# Designing a minibinder against a DUF309 domain-containing protein

The target was a bacterial DUF309 domain-containing protein.

Target sequence: MRLLLVNEKENISRLFHAGLGHYHSKNFFDAHEVWEELWSEYYLADRKFIQGLIQLSVSFVHLENGNVKGAKSLLKKCREKFESFSGIQRGINMKVLLESIEQVHTAYEAEDFPNDFDWDLVPVLE

Starting binder: MSSSEEEREELKDYFEDYIDYAEDLADFLEASKDKSEKYEEYITMLRMYIRMFKRALKDGDFEAAEEVKEQFMEVLKELKQ

Predicted complex (target, then binder):
């Protein structure tokens, strides 16, 4: 019993941090794939937070693929998911994250969007 | 709100997250440049599951919602293979 619980927690941690690695490398498709595995295969008390991370990543995948409508839709959805949380979630400062997402939202609503989107606006997850 | 009402609202919120995920996945596949027949089949199934979820929640039938979730999760596993 105890070994099984430790192994499951190790798998959850591994998938979460692998997703962070992909996300920080701007490999957004890979980040969402790994986090979808985490979300779908494990019971998580913070499922909504993980889903928000998936949606944030997929927003950028849509942008990379030229799907402006999808990019905007997923950004709005992830913001709604993250608004259910405060403080530090899995080591990530939610106030800072939401402020960063607001900057992305402003850029998504600029008249020349998606032209010249500043990829340095991608929120840092810390 | 009563404890029973609070529990039902939590279950509704839980299943609504699965609806949101299914809608996001179907929209993503529809936006894919790879328009294979397999993808079209999965989109059709996802839209069907979304309707079944919404019907179960409208009826307050959380046993039905759980059954739909299980079927949806099996489709998700197949798609990722």
């Amino acid at each position: 019993m105890r070994l099984l619980l430790v192994n499951e927690k190790e798998n959850i941690s591994r998938l979460f941090h692998a997703g962070l690695g992909h996300y920080h490398s701007k490999n957004f498709f890979d980040a969402h794939e790994v986090w979808e595995e985490l979300w779908s295969e494990y019971y998580l008390a913070d499922r909504k937070f993980i889903q928000g991370l998936i949606q944030l990543s997929v927003s950028f995948v849509h942008l990379e693929n030229g799907n402006v409508k999808g990019a905007k839709s997923l950004l709005k959805k992830c913001r709604e998911k993250f608004e259910s949380f405060s403080g530090i979630q899995r080591g990530i400062n939610m106030k800072v994250l939401l402020e960063s997402i607001e900057q992305v939202h402003t850029a998504y609503e600029a008249e020349d969007f998606p032209n010249d989107f500043d990829w340095d606006l991608v929120p840092v997850l810390e | 709100m009563s404890s029973s009402e609070e529990e039902r609202e939590e279950l509704k919120d839980y299943f609504e997250d699965y609806i949101d995920y299914a809608e996001d996945l179907a929209d993503f596949l529809e936006a894919s440049k790879d328009k294979s027949e397999k993808y079209e089949e999965y989109i059709t199934m996802l839209r069907m599951y979304i309707r079944m979820f919404k019907r179960a929640l409208k009826d307050g039938d959380f046993e039905a919602a759980e059954e739909v979730k299980e079927q949806f999760m099996e489709v998700l596993k197949e798609l990722k293979q």

All structures and outcomes here were predicted computationally, and none was measured in an experiment.

## 1. Y18A/K80E

Y18A/K80E reduced predicted binding, so the starting design was kept. Binder Tyr18, in helix 1, had rested against target Trp39 and Arg47 and hydrogen-bonded to the latter, while Lys80, in helix 3, had formed a salt bridge with target Glu36. Neither replacement held a contact, and the binder shifted. Losing the ring or bringing like charges together could each have been responsible.

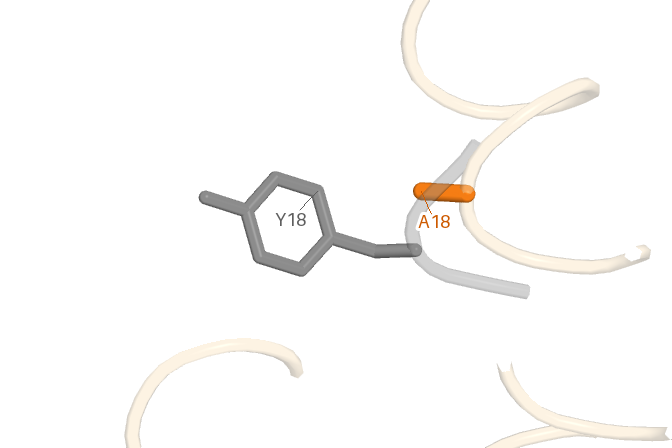
Y18A with the old binder overlaid on the new pose and no target residue near enough to draw; close-ups show old side chains gray, new ones orange and target residues blue. Dashes in these pictures mark polar contacts in a single prediction; only those that persist from model to model count as bonds in the text.

## 2. A31Q/K77P

Predicted affinity decreased with A31Q/K77P. In helix 1, Ala31 had only grazed target Asn67, whereas Gln31 hydrogen-bonded to the backbone of target Gly70. In helix 3, Pro77 lost the binder lysine's slight contact with target Glu41. Proline disrupts helices, which may have outweighed the new bond.

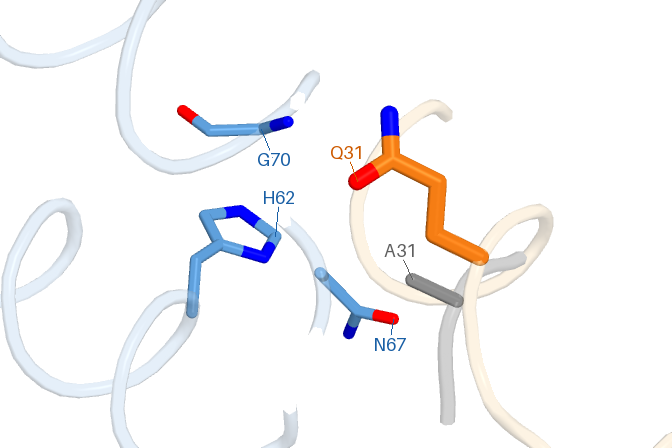
A31Q with target His62, Asn67 and Gly70.

## 3. D17T/Y21W

D17T/Y21W, both in helix 1, was expected to hurt. Thr17 kept a backbone hydrogen bond to target Gln51 and packed against Trp39, but lost the aspartate's salt bridge to Lys48. Trp21 retained the tyrosine's packing on target Glu36 and Trp39, adding a hydrogen bond to Glu36 and contact with Ser40, which binder Met73 left. The extra packing perhaps could not replace the charge pair.

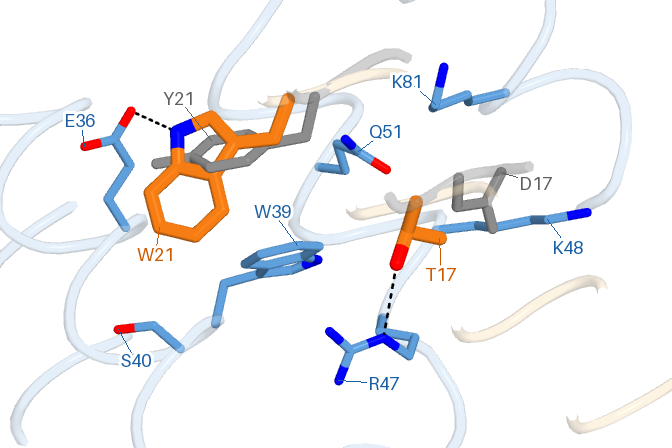
D17T/Y21W with target Glu36, Trp39, Ser40, Lys48 and Gln51.

## 4. Y14Q/D20K

Y14Q/D20K, also in helix 1, was predicted to be damaging. Tyr14 had lain against target Arg47, and Asp20 had hydrogen-bonded to target Gln55 and paired with its Lys77 and Lys81. Neither new residue made a lasting contact, and the binder moved. Repulsion between Lys20 and the target's lysines was a plausible cause.

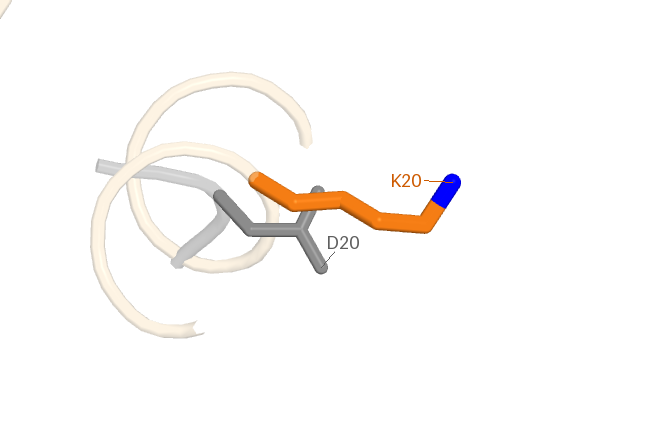
D20K with the old binder overlaid on the new pose and no target residue near enough to draw.

## 5. D17I/E23D

Predicted affinity fell sharply with D17I/E23D, and the binder could not be placed reliably. Glu23, in helix 1, had made no persistent target contact, so suspicion fell on isoleucine's inability to replace Asp17's salt bridge to target Lys48.

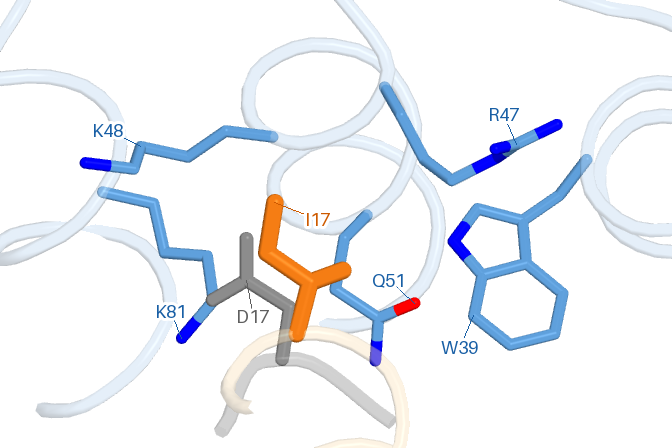
D17I with target Trp39, Arg47, Lys48 and Gln51.

## 6. D13V/D17W

D13V/D17W greatly reduced predicted binding and left the binder's position uncertain. Asp13 and Asp17, a turn apart in helix 1, had both paired with target Lys48. Hydrophobic replacements probably left that lysine without a charged partner.

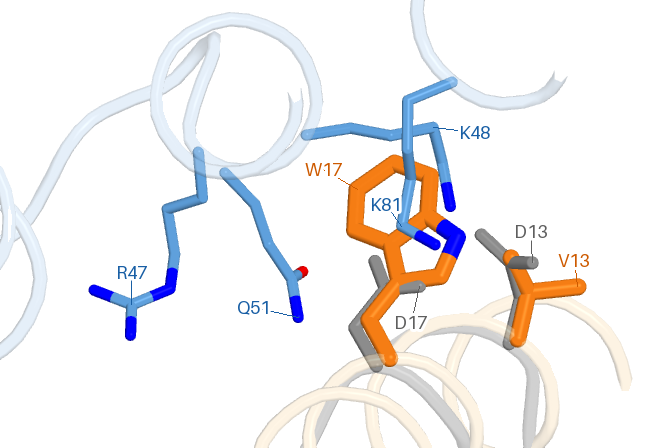
D13V/D17W overlaid on the earlier pose, with target Arg47, Lys48 and Gln51.

## 7. D13P/D24N

D13P/D24N was expected to hurt badly, and no trustworthy complex emerged. Asp13 had paired with target Lys48, while Asp24, further along helix 1, had hydrogen-bonded to target Gln55 and paired with its Lys77. Both charges were removed, and proline may also have distorted the helix.

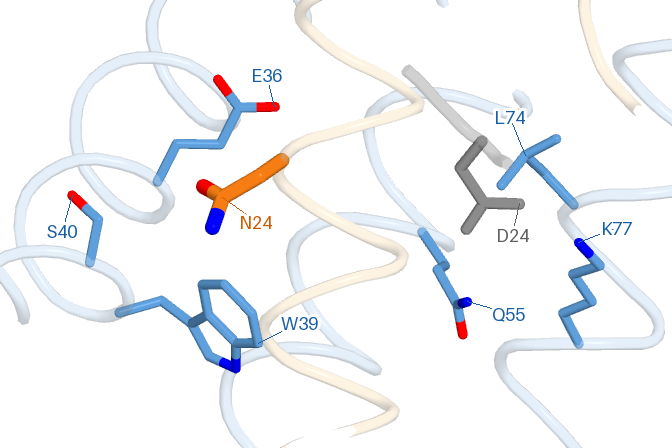
D24N overlaid on the earlier pose, with target residues including Gln55 and Lys77.

## 8. D20E/K80R

Predicted affinity increased with D20E/K80R, which became the best design so far. Glu20 kept the hydrogen bond to target Gln55 and the salt bridge to Lys81, though not that to target Lys77. Arg80 kept the pairing with target Glu36 and added a salt bridge to Glu41, a hydrogen bond to Ser40 and packing against Glu37. Binder Tyr21 also gained contact with target Gln51 and Ile54. Arginine's broad charged head may have suited this acidic patch, although neither change was tested alone.

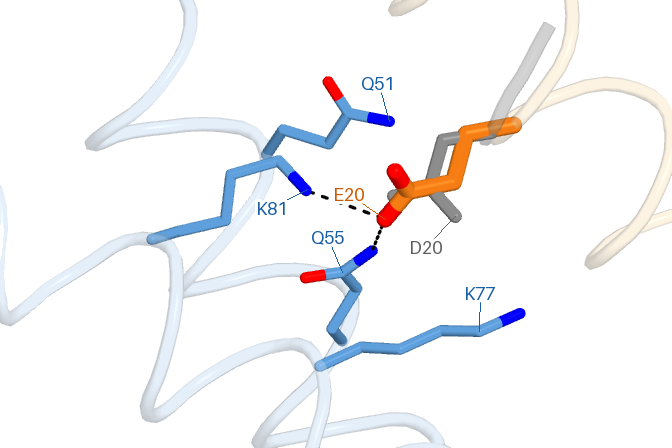
D20E with target Gln51, Gln55, Lys77 and Lys81.

## 9. D17T/E20R

D17T/E20R was predicted to be severely damaging. In the best design so far, Asp17 paired with target Arg47 and Lys48, and Glu20 engaged Gln55 and Lys81. Both replacements lost hold of the target, and the binder settled differently, probably because this basic surface now faced a positive charge where acids had been.

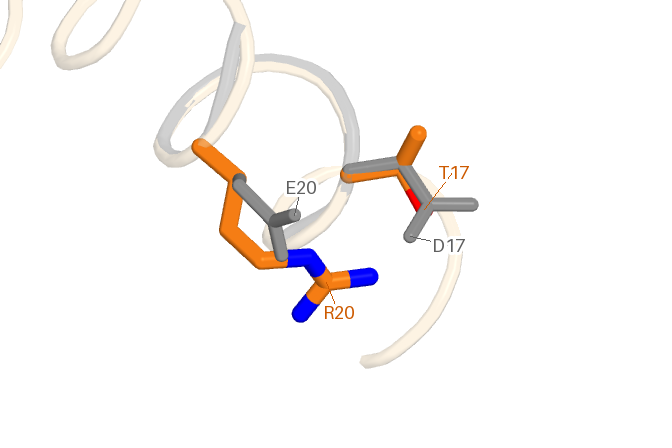
D17T/E20R with the old binder overlaid on the new pose and no target residue near enough to draw.

## 10. E20Q/A31E

Predicted binding was much reduced by E20Q/A31E, with no dependable placement of the binder. Glutamine has glutamate's shape but cannot form its salt bridge to target Lys81. Glu31 also introduced a charge where alanine had brushed target His62 and Asn67, so either change could have contributed.

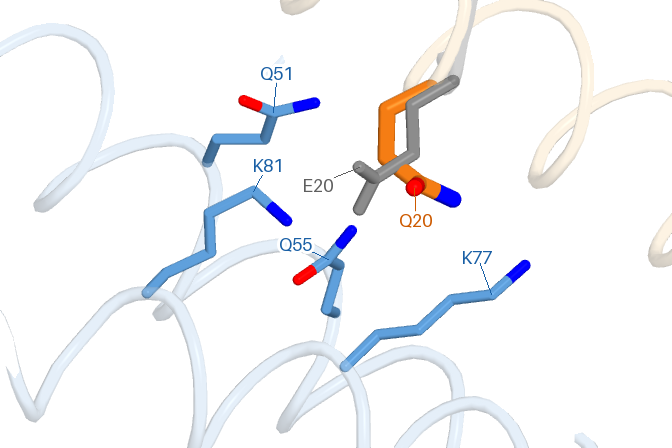
E20Q with target Gln51, Gln55, Lys77 and Lys81.

## 11. Y18W

Y18W improved predicted binding and was carried forward. Tyr18 had packed against target Trp39, and the larger indole reached Ser40 as well. Binder Tyr14 gained contact with target Tyr43, while Tyr21 left Gln51 and Ile54, and Met73 left Ser40. With contacts both gained and lost, the source of the benefit was unclear.

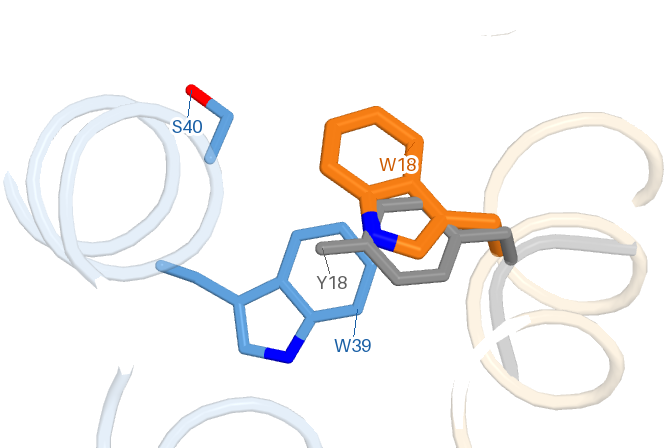
Y18W with target Trp39 and Ser40.

## 12. Y14E/W18V

Y14E/W18V left predicted binding essentially unchanged and was not adopted. Glu14 lost the tyrosine's packing on target Tyr43 and Arg47, and Val18 touched Trp39 but not Ser40. Binder Asp13 and Asp17 stopped pairing with Arg47. Possibly in compensation, Glu20 packed against target Lys77, and Tyr21 against Gln51 and Ile54.

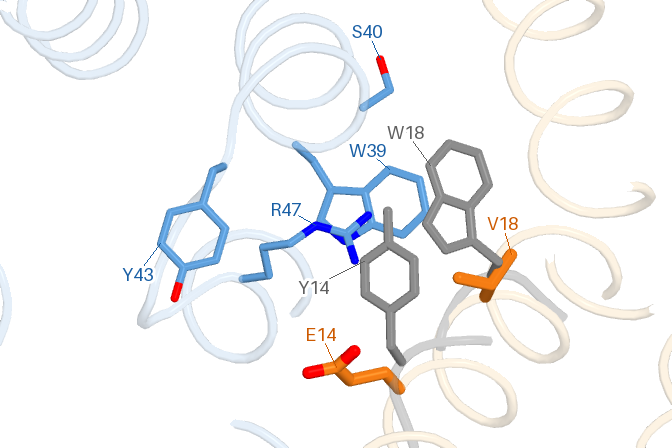
Y14E/W18V with target Trp39, Ser40, Tyr43 and Arg47.

## 13. Y14N

Y14N was predicted to be tolerated, without displacing the best design so far. Asn14 lost target Tyr43 and only skimmed Arg47, whose salt bridges to binder Asp13 and Asp17 again disappeared, while Tyr21 regained target Ile54. Both the ring at position 14 and the pairing with Arg47 appeared dispensable.

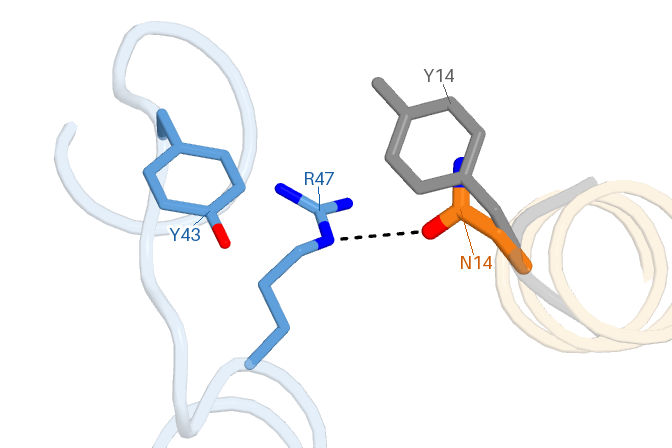
Y14N with target Tyr43 and Arg47.

## 14. E20I

Predicted affinity decreased with E20I. The glutamate's bonds to target Gln55 and Lys81 gave way to glancing contacts with those residues and Gln51. Binder Asp17 picked up a salt bridge to Lys81, apparently an insufficient substitute. As a lone change, this gave the clearest evidence that position 20 favored an acid.

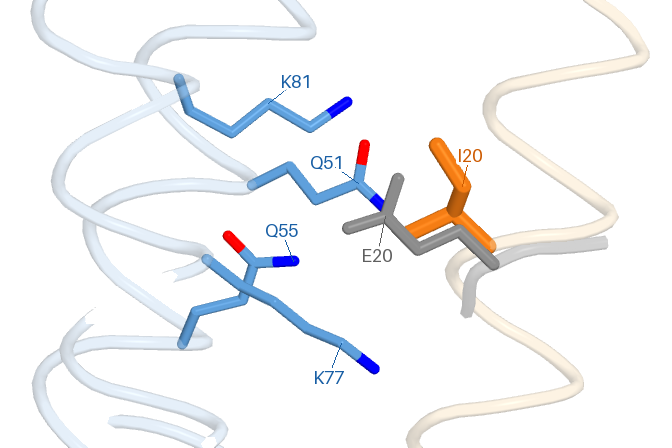
E20I with target Gln51, Gln55, Lys77 and Lys81.

## 15. W18F

With W18F, predicted binding was about the same, and tryptophan stayed. Phe18 packed against target Trp39 but not Ser40, while binder Tyr21 gained target Ile54 and Leu76, in helix 3, gained Glu36. As with valine, a smaller hydrophobic side chain touching Trp39 seemed sufficient.

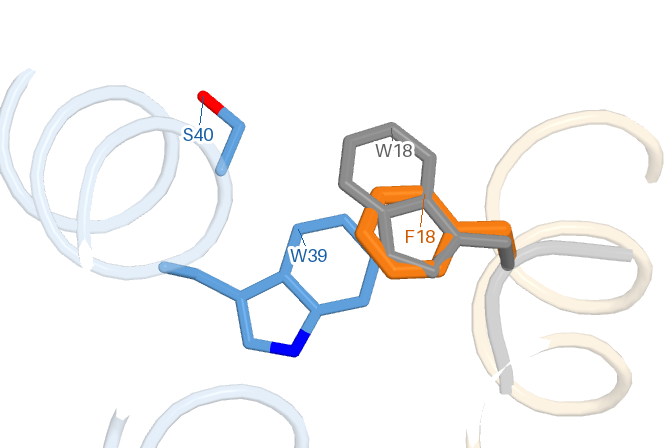
W18F with target Trp39 and Ser40.

## 16. W18F/Y21T

W18F/Y21T caused a large drop in predicted affinity. Phe18 again touched only target Trp39, and binder Met73 returned to Ser40. Thr21 kept contact with Trp39 and hydrogen-bonded to target Gln51, but lost the tyrosine's packing and hydrogen bond with Glu36. Since W18F alone had been neutral, Y21T was the likely cause, perhaps because short, β-branched threonine sits poorly in helices.

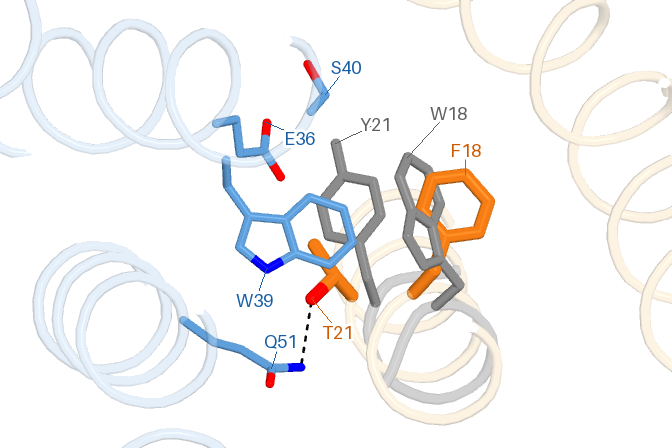
W18F/Y21T with target Glu36, Trp39, Ser40 and Gln51.

## 17. D17E/D24L

D17E/D24L was expected to hurt greatly and gave no reliable binding position. Glu17 preserved the charge facing target Arg47 and Lys48 but lengthened the side chain. Leucine could not reproduce Asp24's bonds to target Gln55 and Lys77, a likely cost, though the changes were not separated.

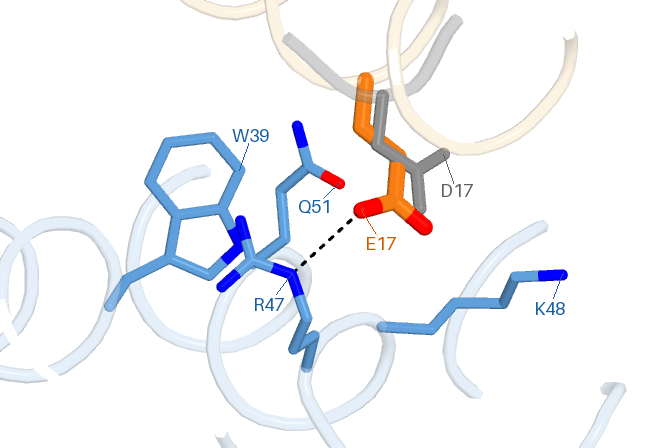
D17E with target Trp39, Arg47, Lys48 and Gln51.

## 18. E10D/E20L

Predicted binding was sharply reduced by E10D/E20L. In helix 1, Asp10 grazed target Arg47 just as glutamate had. Leu20 rested against target Lys77 but gave up the bonds to Gln55 and Lys81, the latter pairing with binder Asp17 instead. Losing the acid probably mattered, though the contacts did not explain why this fared worse than E20I.

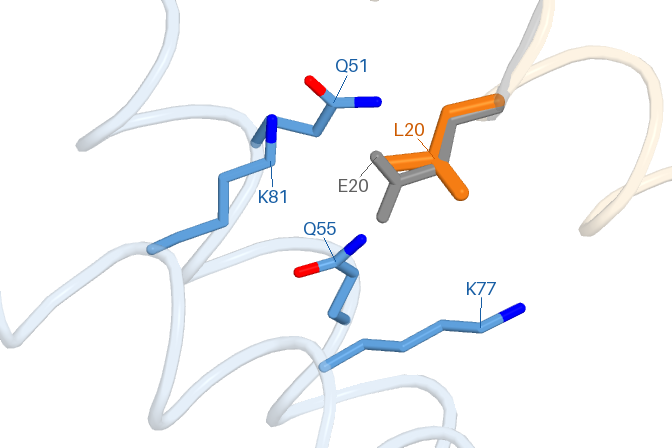
E20L with target Gln51, Gln55, Lys77 and Lys81.

## 19. Y21Q/K77R

Y21Q/K77R was predicted to be advantageous and was kept. Gln21 stayed against target Trp39 and traded the tyrosine's contacts with Glu36 for a hydrogen bond to Gln51. Binder Lys77 had held no stable contact, whereas Arg77 formed a salt bridge with target Glu41. Binder Leu76 gained Glu36, and Tyr14 lost target Tyr43. Thr21 had made the same contacts as Gln21, so those alone could not explain the gain. The new salt bridge or glutamine's greater helix propensity may have helped.

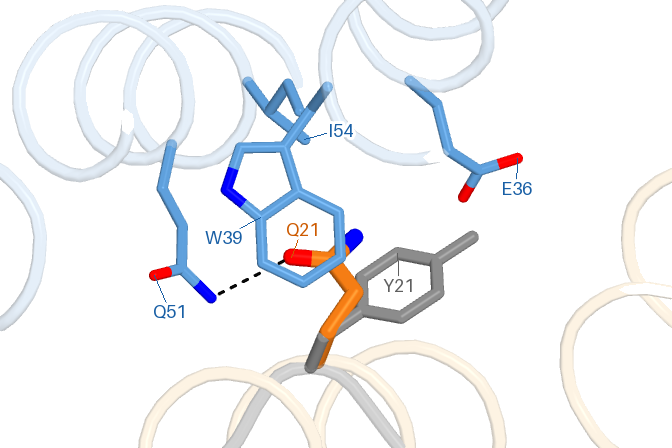
Y21Q with target Glu36, Trp39, Gln51 and Ile54.

## The final design

The best design overall carried Y18W/D20E/Y21Q/K77R/K80R. Its predicted binding was far better than the starting design's, and its interface was modelled with confidence.

Final binder: MSSSEEEREELKDYFEDWIEQAEDLADFLEASKDKSEKYEEYITMLRMYIRMFKRALKDGDFEAAEEVKEQFMEVLRELRQ

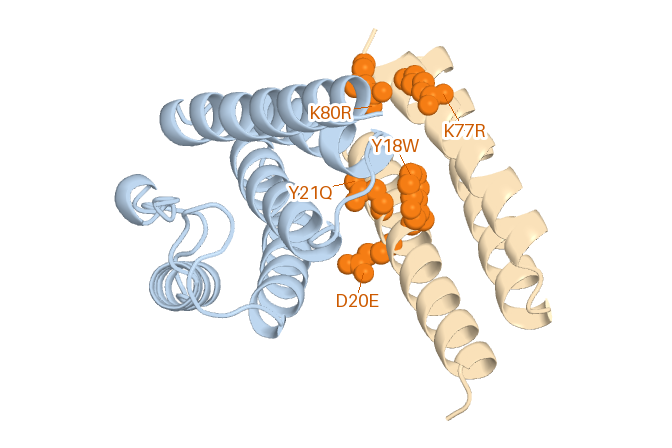
The final complex, with the target pale blue, the binder pale orange and side chains that differ from the start as orange spheres.

## What the target wants from a binder

The predictions favored an acidic face on binder helix 1: Asp13 and Asp17 opposite target Lys48 and Arg47, Glu20 opposite Gln55 and Lys81, and Asp24 opposite Gln55 and Lys77. The evidence was most direct at position 20, as the others were only changed in pairs.

Target Trp39 was well served by tryptophan, phenylalanine or valine at binder position 18, with glutamine or tyrosine at 21. Position 14 was permissive. Phe28, never varied, packed against target Phe29, Val61 and His62. On helix 3, the favored designs presented arginines at 77 and 80 to the acidic patch around target Glu41, with Met73 and Leu76 packing nearby.

The predictions argued against neutral or positive replacements for the interface acids of helix 1, and against threonine at 21. Helical prolines, alanine at 18 and glutamate at 80 also appeared only in poorer designs, though always alongside another change.